# Side-chain substitutions in an antibody Fv designed against head decoration protein

A surface that mixes exposed hydrocarbon with polar loop groups poses a double problem: a binder must cover the nonpolar side chains while compensating the polar groups for the water they lose. The site on head decoration protein considered here was of this kind, with leucine and phenylalanine on strands beside a loop bearing lysine, asparagine, glutamine and aromatic residues. All structures and binding effects described here were computed, not measured.

Target sequence: MRQSSTQIIDSQVNILKYNQYFLPVNLKVAKTAATLNSNGVLQAGTIVDSTGKAVNDGTAFGIVYEDVDFNNSTGTENAAVLIFGFIDASKLPVAPSDTAKAALNMIKFL

Starting Fv: VH: QVQLVQSGAEVKKPGASVKVSCKASGYTFTSYLYHWVRQAPGQGLEWMGRILPKYNYQKYAPRLQDRVTMTRDTSTSTVYMELSSLRSEDTAVYYCARDEGEFFKLEGGMAYWGQGTTVTVSS VL: DVVMTQSPLSLPVTLGQPASISCKSSQSIDDEYFPLLLNWFQQRPGQSPRRLIYKASNRASGVPDRFSGSGSGTDFTLKISRVEAEDVGVYYCMQDLASPGTFGQGTRLEIK

In silico complex, binder last:
Amino acid sequence: MRQSSTQIIDSQVNILKYNQYFLPVNLKVAKTAATLNSNGVLQAGTIVDSTGKAVNDGTAFGIVYEDVDFNNSTGTENAAVLIFGFIDASKLPVAPSDTAKAALNMIKFL
Amino acid sequence: QVQLVQSGAEVKKPGASVKVSCKASGYTFTSYLYHWVRQAPGQGLEWMGRILPKYNYQKYAPRLQDRVTMTRDTSTSTVYMELSSLRSEDTAVYYCARDEGEFFKLEGGMAYWGQGTTVTVSS
Amino acid sequence: DVVMTQSPLSLPVTLGQPASISCKSSQSIDDEYFPLLLNWFQQRPGQSPRRLIYKASNRASGVPDRFSGSGSGTDFTLKISRVEAEDVGVYYCMQDLASPGTFGQGTRLEIK
């Protein structure tokens, strides 16, 4: 089963300050590793390690760019994860710690 | 010294596709943005899109996104632009251009340009 | 898309006299946290474009010091202090802050 635009909430927050300069990479995320909200979603703006687990420390790998719906997943999903860009920190669900910011050295928090 | 050498002129019929190459030399290829810009006869410059070869990451002009594909071959240090479903309005000189610095340095600017490739679309 | 509007579109100039080309963006491209990615290009007859100015005011390597750029926000200017015969061509501004990158329509500089 595939998730698509039907899983995009009308109010999904755009965390980017500038849409010209960012770099998302695809990260394969196991459902068992993902940190899901009450809707079964890996939320956009979540700081994650390389497995897709929510972190807020020096293991940070990137920031989830778009919501990833795991409700009908049986294994893994592809997550678009920012490794470079200009982020509006006020729009993140969890405020980034100084150690997470240092680990995310190609991301500018504004 | 940075050089961008493009493939030769093409003559195409409407509905065909064209693939233009741009070979980079004189430096490490993969970490720079490569842009494609076209110029119809007697007209101005139109940005078509860009590719970052290291991540195979493209961004296309919205007007062209359904017809343009940009690819690369890292073993030959070459970027490609393919335009499909050609129309007479696609008759233009097609340029590749590289930014001054690596992508993450945000220096931008299309500092180096290829010699251009003339594509003529006629019935 | 950000629209870049140049004026004049045609600029006849007497040799040795100054020239000035305006470029206006439809929205501000000048930002507190991001480099001002406003460029000027020269295209001589029959040649590829050549970058003259980057980041609104910095001359590219090998560009004569008679060329200068200025501006901020939405209003940008390219100046040539004394036009020479080799300056004949078309001049384009371009912004690369907002996607997609966009060019002005060009200003044709001619010697009268």

Binder residues are marked HC (heavy chain) or LC (light chain), and unmarked residues belong to the target. Numbering is sequential along each chain and follows no antibody scheme. Each variant was made from the best design so far, initially the starting Fv.

## The aromatic surface around target Tyr18 and Phe84

The first variant combined HC Phe103Trp/LC Phe34Tyr. In the starting design, HC Phe103 in CDR-H3 rested on target Phe84, while LC Phe34 in CDR-L1 lay against Tyr18, Tyr21 and Phe86. With these substitutions, the binder was predicted to grip the target about as well as before, and they were not kept.

The larger HC Trp103 additionally reached Leu23 and Met106, but HC Phe104 lost Leu23, LC Tyr34 lacked the Tyr21 contact, and HC Tyr57 lost its hydrogen bond to the Phe22 backbone. The added bulk seemed to redistribute contacts without improving the overall fit.

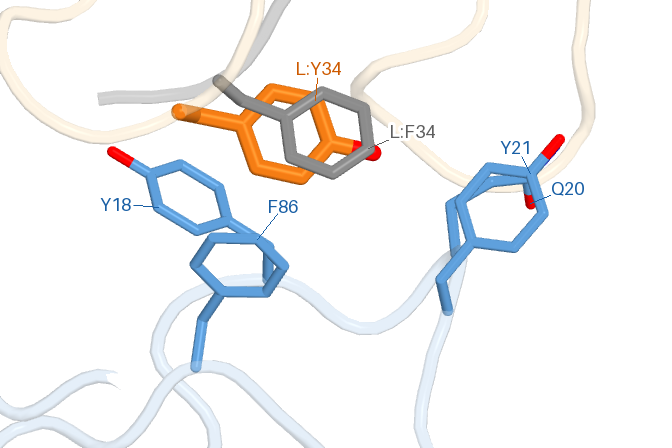
LC Phe34Tyr is shown with the old side chain in gray, the new one in orange, and target Tyr18, Gln20, Tyr21 and Phe86 in blue. Only one of the repeated predictions is pictured each time, with dashes for its possible hydrogen bonds; the text follows the consensus of the predictions, so the two can differ.

LC Asp31Ile replaced a CDR-L1 carboxylate that both touched target Tyr18 and formed a hydrogen bond with it. The model indicated that this greatly weakened the interface, and the aspartate stayed.

The variant could not be placed reliably on the target, so its contacts were unknown. An isoleucine side chain cannot form hydrogen bonds, and the loss of a polar partner for Tyr18 was a plausible cause.

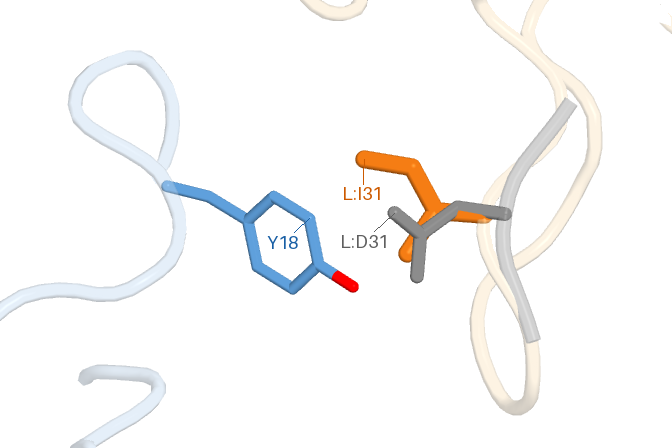
LC Asp31Ile is shown beside target Tyr18, with the variant superimposed on the earlier design's pose.

HC Tyr57Phe/LC Phe34Leu altered both sides of the site. HC Tyr57 in CDR-H2 had hydrogen-bonded to the backbone of target Phe22 and leaned on Leu23 and Pro24, while LC Phe34 met Tyr18, Tyr21 and Phe86. Against the starting design, the pair likely won on predicted binding, and it became the best design so far.

HC Phe57 gave up the hydrogen bond but added packing against Phe22, and LC Leu34 kept its aromatic neighbors. Elsewhere, HC Phe103 reached Phe22 and LC Tyr33 reached Phe86. Closer nonpolar packing may have outweighed the lost bond, although neither substitution could be credited alone.

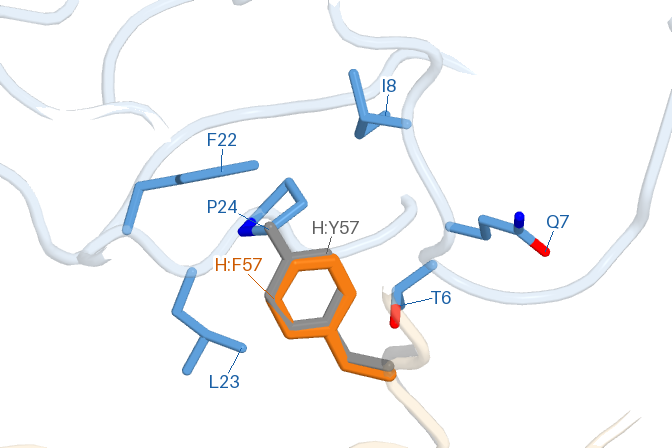
HC Tyr57Phe is shown near target Phe22, Leu23 and Pro24, with the old binder superimposed on the new pose.

In HC Tyr55Trp/HC Phe104Met, both substitutions faced hydrophobic surface. HC Tyr55 in CDR-H2 had covered target Leu23, Val25 and Ile83 and made a backbone hydrogen bond to Thr6. HC Phe104 in CDR-H3 had contacted Leu23, Phe84 and Met106. The variant's affinity was estimated to be lower than that of the best design so far, and it was set aside.

HC Trp55 retained only Leu23 and Val25, HC Met104 no longer met Leu23, and LC Tyr33 lost Phe86. The original rings probably matched this surface better than the combination of a wider indole and a flexible thioether.

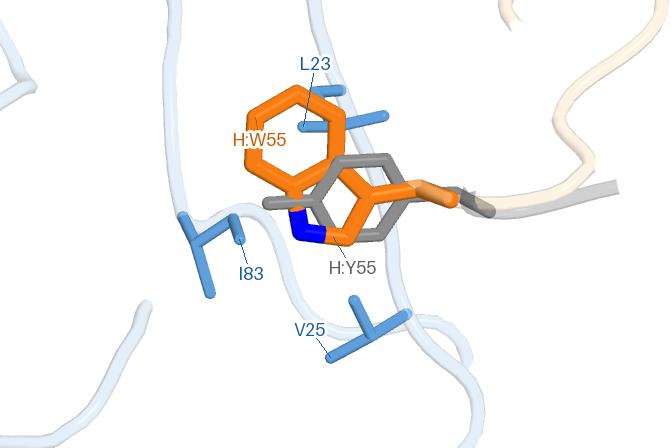
HC Tyr55Trp is shown with target Leu23, Val25 and Ile83.

## The polar loop from target Lys17 to Gln20 and its surroundings

LC Leu36Asn/LC Ala98Glu involved peripheral positions. LC Leu36 in CDR-L1 had no persistent target contact, and LC Ala98 in CDR-L3 only grazed Gln20. According to the structural model, the pair increased binding, and both substitutions were carried forward.

LC Asn36 still made no lasting contact, and LC Glu98 merely brushed Asn19 and Gln20, so their own contacts did not explain the gain. A salt bridge appeared between LC Asp31 and target Lys17, which suggested an indirect effect on loop position.

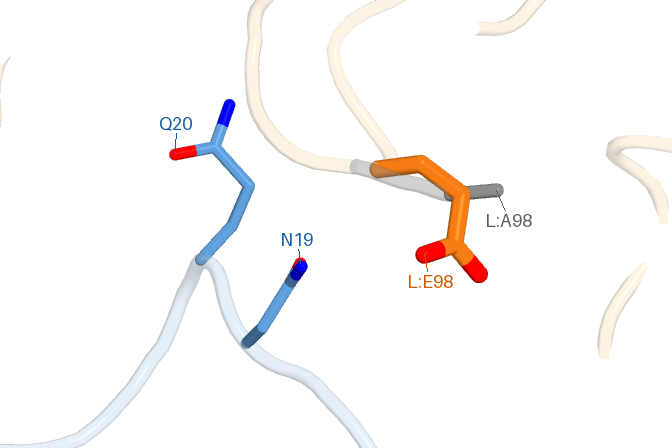
LC Ala98Glu is shown with target Asn19 and Gln20.

LC Asp31Glu/LC Asp96Ser lengthened one acidic side chain and removed another. LC Asp31 had paired with target Lys17 and engaged Tyr18, while LC Asp96 in CDR-L3 had hydrogen-bonded to Gln20 and, through its backbone, to Tyr21. With these changes, the binder was expected to hold the target about equally well, and the best design so far stood.

LC Glu31 lost the salt bridge but preserved its hydrogen bond and packing with Tyr18. LC Ser96 kept only the backbone bond. The lost side-chain interactions with Lys17 and Gln20 therefore appeared dispensable, perhaps because water competes well for such groups.

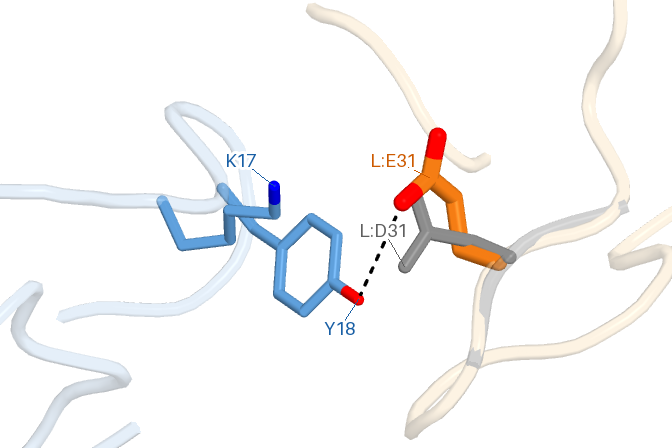
LC Asp31Glu is shown with target Lys17 and Tyr18.

HC Lys59Glu/LC Asp31Arg reversed two charges. HC Lys59 in CDR-H2 had lightly touched target Asn19, Gln20 and Phe22, and LC Asp31 had engaged Lys17 and Tyr18. In the model, this severely weakened the interface, and the variant was dropped.

No dependable bound arrangement emerged. Arginine would bring positive charge near Lys17 and remove a hydrogen-bond acceptor for Tyr18. That reading agreed with the isoleucine result, although the HC substitution may also have contributed.

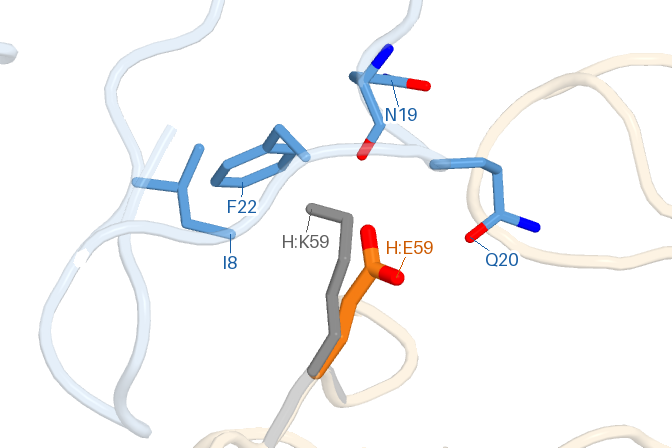
HC Lys59Glu is shown near target Asn19, Gln20 and Phe22, with the variant superimposed on the earlier design's pose.

HC Gln58Tyr/LC Glu98Tyr placed rings at the rim, where HC Gln58 in CDR-H2 had skimmed target Gln3 and LC Glu98 had skimmed Asn19 and Gln20. Against the best design so far, the variant likely lost on computed binding and was not adopted.

HC Tyr58 lay against Gln3 and hydrogen-bonded to its backbone, while LC Tyr98 made only glancing contacts with Tyr18, Asn19 and Gln20. These contacts did not account for the decline. Removing the glutamate may have undone part of the earlier gain.

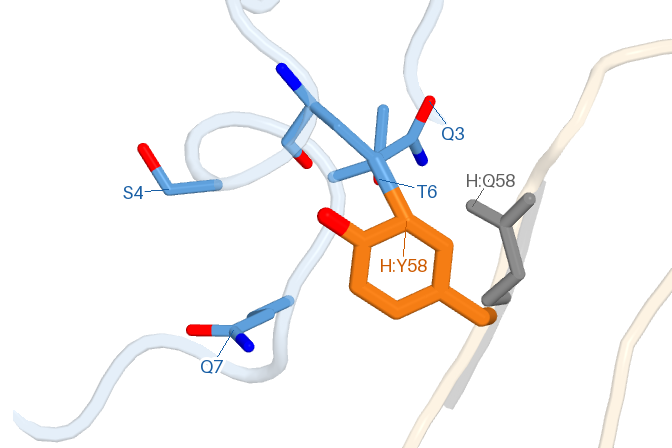
HC Gln58Tyr is shown with target Gln3, Ser4, Thr6 and Gln7.

HC Lys59Phe/LC Ser99Ala replaced two polar side chains. HC Lys59 had been at the edge of contact with the target loop, whereas LC Ser99 in CDR-L3 sat against Asn19 and Gln20 and made a backbone hydrogen bond to Asn19. Estimated affinity was close to that of the best design so far, which was retained.

HC Phe59 remained marginal, and LC Ala99 preserved the backbone bond and the Gln20 contact. LC Asp96 and LC Leu97 gained backbone hydrogen bonds to Gln20. The serine hydroxyl seemed unnecessary in this setting.

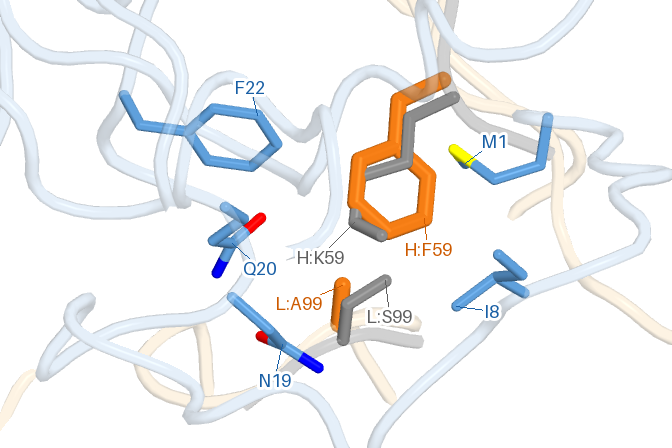
HC Lys59Phe/LC Ser99Ala is shown with target residues including Asn19, Gln20 and Phe22.

## CDR-L1 and the other binder loops

LC Leu34Ile/LC Asn36Gly modified CDR-L1, where LC Leu34 contacted target Tyr18, Tyr21 and Phe86 and LC Asn36 had no regular partner on the target. The structural model predicted decreased binding, and neither substitution was kept.

LC Ile34 touched the same residues, although HC Phe103 lost Phe22. The contacts thus offered little explanation. Branching near the backbone in isoleucine, or the flexibility of glycine, might have disfavored the bound loop conformation.

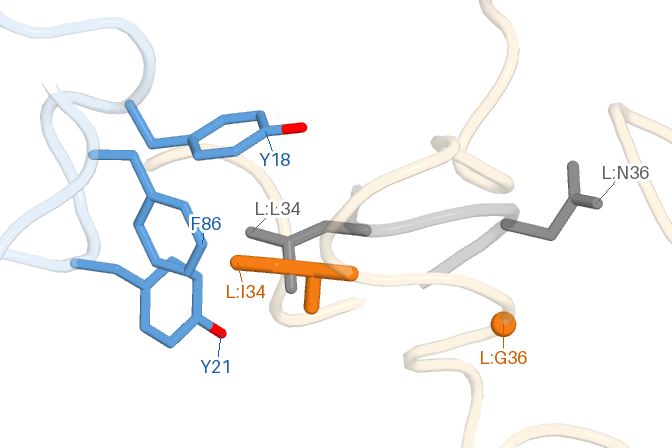
LC Leu34Ile/LC Asn36Gly is shown with target Tyr18, Tyr21 and Phe86.

HC Asp99Thr removed a charge from a CDR-H3 position that had no sustained contact with the target. With threonine there, the binder's modelled grip was about the same, and the substitution was not carried forward. The new side chain also stayed clear of the target, which probably explained the tolerance.

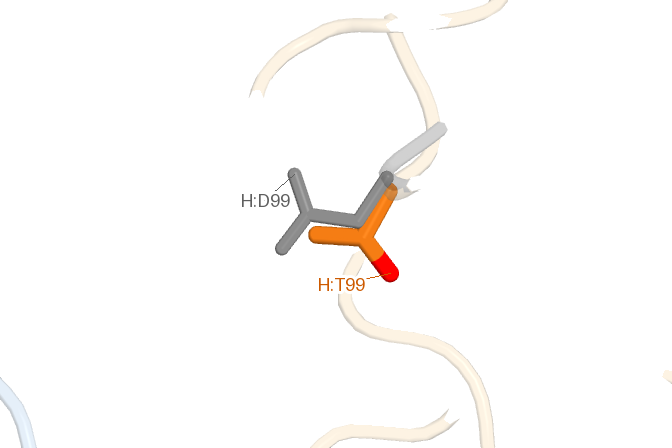
HC Asp99Thr is shown with no target residue close enough to be drawn.

LC Tyr33Val/LC Asp96Val introduced two small branched side chains. LC Tyr33 in CDR-L1 had spanned target Lys17, Tyr18, Phe86, Lys108 and Leu110, and LC Asp96 had bonded to Gln20 and Tyr21. The variant likely tied with the best design so far on predicted binding and did not replace it.

LC Val33 reached only Tyr18 and Phe86, LC Val96 kept the backbone bond to Tyr21, and the LC Asp31 salt bridge disappeared. The outer contacts of the tyrosine apparently added little, and the salt bridge again seemed optional.

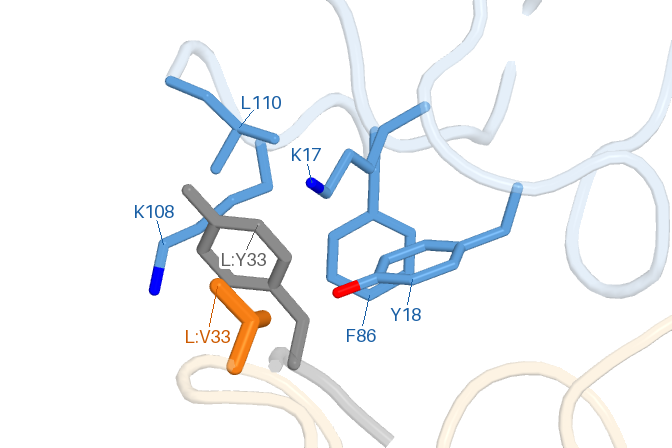
LC Tyr33Val is shown with target Lys17, Tyr18, Phe86, Lys108 and Leu110.

HC Phe57Tyr/LC Leu34Pro revisited an earlier pair of positions. HC Phe57 had covered target Phe22, Leu23 and Pro24, and LC Leu34 had met Tyr18, Tyr21 and Phe86. The variant's estimated affinity fell below that of the best design so far, and it was discarded.

HC Tyr57 retained its packing and recovered the hydrogen bond to the Phe22 backbone. However, LC Pro34 lost Phe86, LC Tyr33 lost Tyr18, and LC Asp31 lost Lys17. Because these losses clustered in CDR-L1, distortion by the constrained proline backbone was a reasonable explanation, though proline was not tested alone.

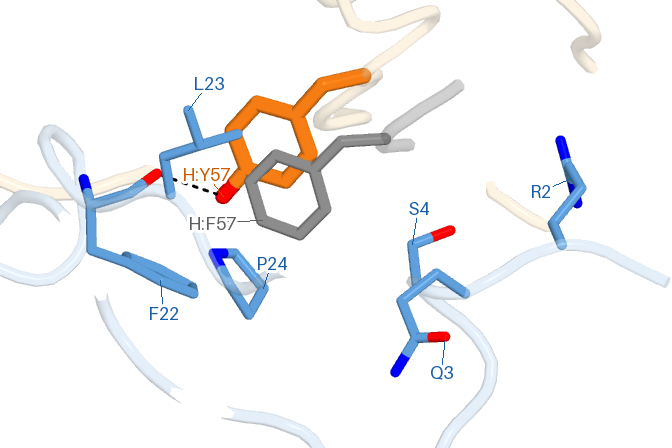
HC Phe57Tyr is shown with target residues including Phe22, Leu23 and Pro24.

LC Asp31Gly/LC Glu98Asp removed the side chain that engaged target Lys17 and Tyr18 and shortened the one bordering Asn19 and Gln20. According to the model, binding decreased, so the previous residues stayed.

LC Gly31 scarcely reached Tyr18, and LC Asp98 remained peripheral. LC Glu32 gained a backbone hydrogen bond to Tyr18, but LC Tyr33 lost its packing there and HC Phe103 lost Tyr21. The result was consistent with a preference for a carboxylate at LC position 31, without excluding a cost from LC Glu98Asp.

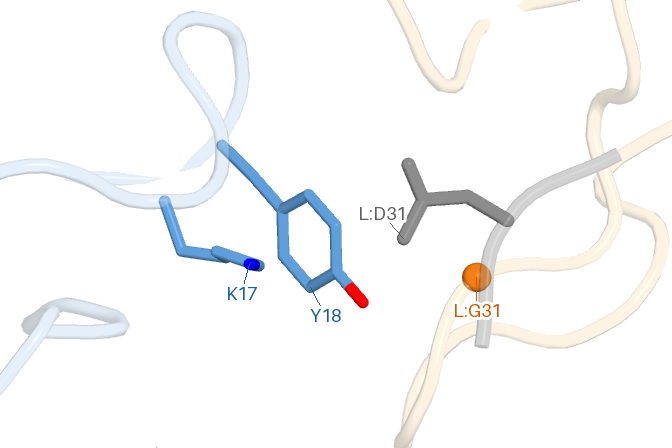
LC Asp31Gly is shown with target Lys17 and Tyr18.

## CDR-L3 and CDR-H3 around target Gln20

LC Gly101Ile added a side chain at a CDR-L3 position that had only just reached target Gln20. With isoleucine there, the binder was predicted to grip the target better, and the variant became the best design so far.

LC Ile101 settled against Gln20, while LC Asp96 lost its hydrogen bond to that residue. Glutamine offers methylene groups and a flat amide face for packing, and filling the adjacent space was probably worth more than the lost bond.

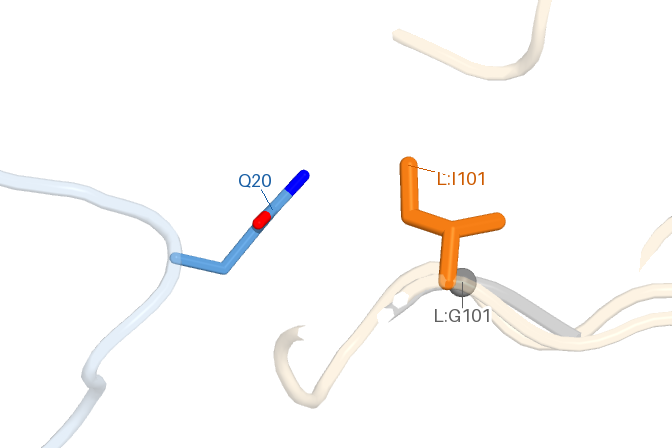
LC Gly101Ile is shown with target Gln20.

HC Phe103Leu/LC Ser99Met changed the ring that contacted target Tyr21, Phe22 and Phe84, together with the small residue beside Asn19 and Gln20. The model indicated a greatly weakened interface, and the variant was rejected.

HC Leu103 retained only Phe84. LC Met99 still touched Gln20 but lost the backbone bond to Asn19, and LC Ile101 no longer met Gln20. New hydrogen bonds from HC Lys59 to Asn19 and HC Gln65 to Arg2 evidently did not compensate. Reduced aromatic coverage, crowding by methionine, or both could have been responsible.

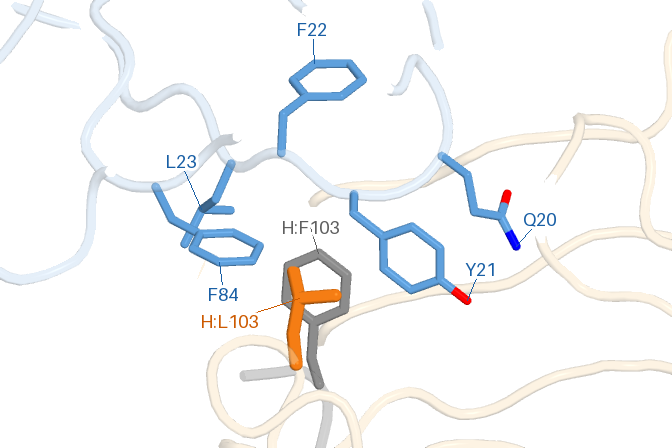
HC Phe103Leu is shown with target Gln20, Tyr21, Phe22, Leu23 and Phe84.

## The interface as a whole

The best design overall carried HC Tyr57Phe/LC Phe34Leu/LC Leu36Asn/LC Ala98Glu/LC Gly101Ile. Its predicted binding was far better than that of the starting Fv, and its interface was modelled with moderate confidence.

Final Fv: VH: QVQLVQSGAEVKKPGASVKVSCKASGYTFTSYLYHWVRQAPGQGLEWMGRILPKYNFQKYAPRLQDRVTMTRDTSTSTVYMELSSLRSEDTAVYYCARDEGEFFKLEGGMAYWGQGTTVTVSS VL: DVVMTQSPLSLPVTLGQPASISCKSSQSIDDEYLPNLLNWFQQRPGQSPRRLIYKASNRASGVPDRFSGSGSGTDFTLKISRVEAEDVGVYYCMQDLESPITFGQGTRLEIK

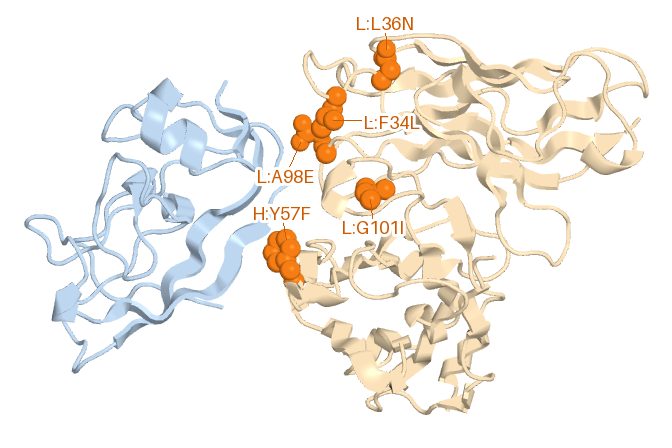
The whole final complex is shown with the target in pale blue, the binder in pale orange, and the side chains that differ from the start as orange spheres.

The predictions favored aromatic coverage of the target's hydrophobic surface, with HC Tyr55 and HC Phe57 around Leu23, and HC Phe103 and HC Phe104 around Phe84. HC Leu106, which was never varied, and LC Leu34 extended this coverage across Tyr21. Along the polar loop, the favored residues were a carboxylate at LC position 31 facing Tyr18, a small side chain at LC position 99, and isoleucine at LC position 101 against Gln20. LC Asn36 and LC Glu98 were favored as a pair despite little direct contact, whereas LC positions 33 and 96 and HC position 99 tolerated the changes tried.

The predictions argued most clearly against removing the acid at LC position 31. With less certainty, because the substitutions came in pairs, they also disfavored nonaromatic residues at HC positions 103 and 104, tryptophan at HC position 55, isoleucine or proline at LC position 34, and bulky side chains at LC positions 98 and 99.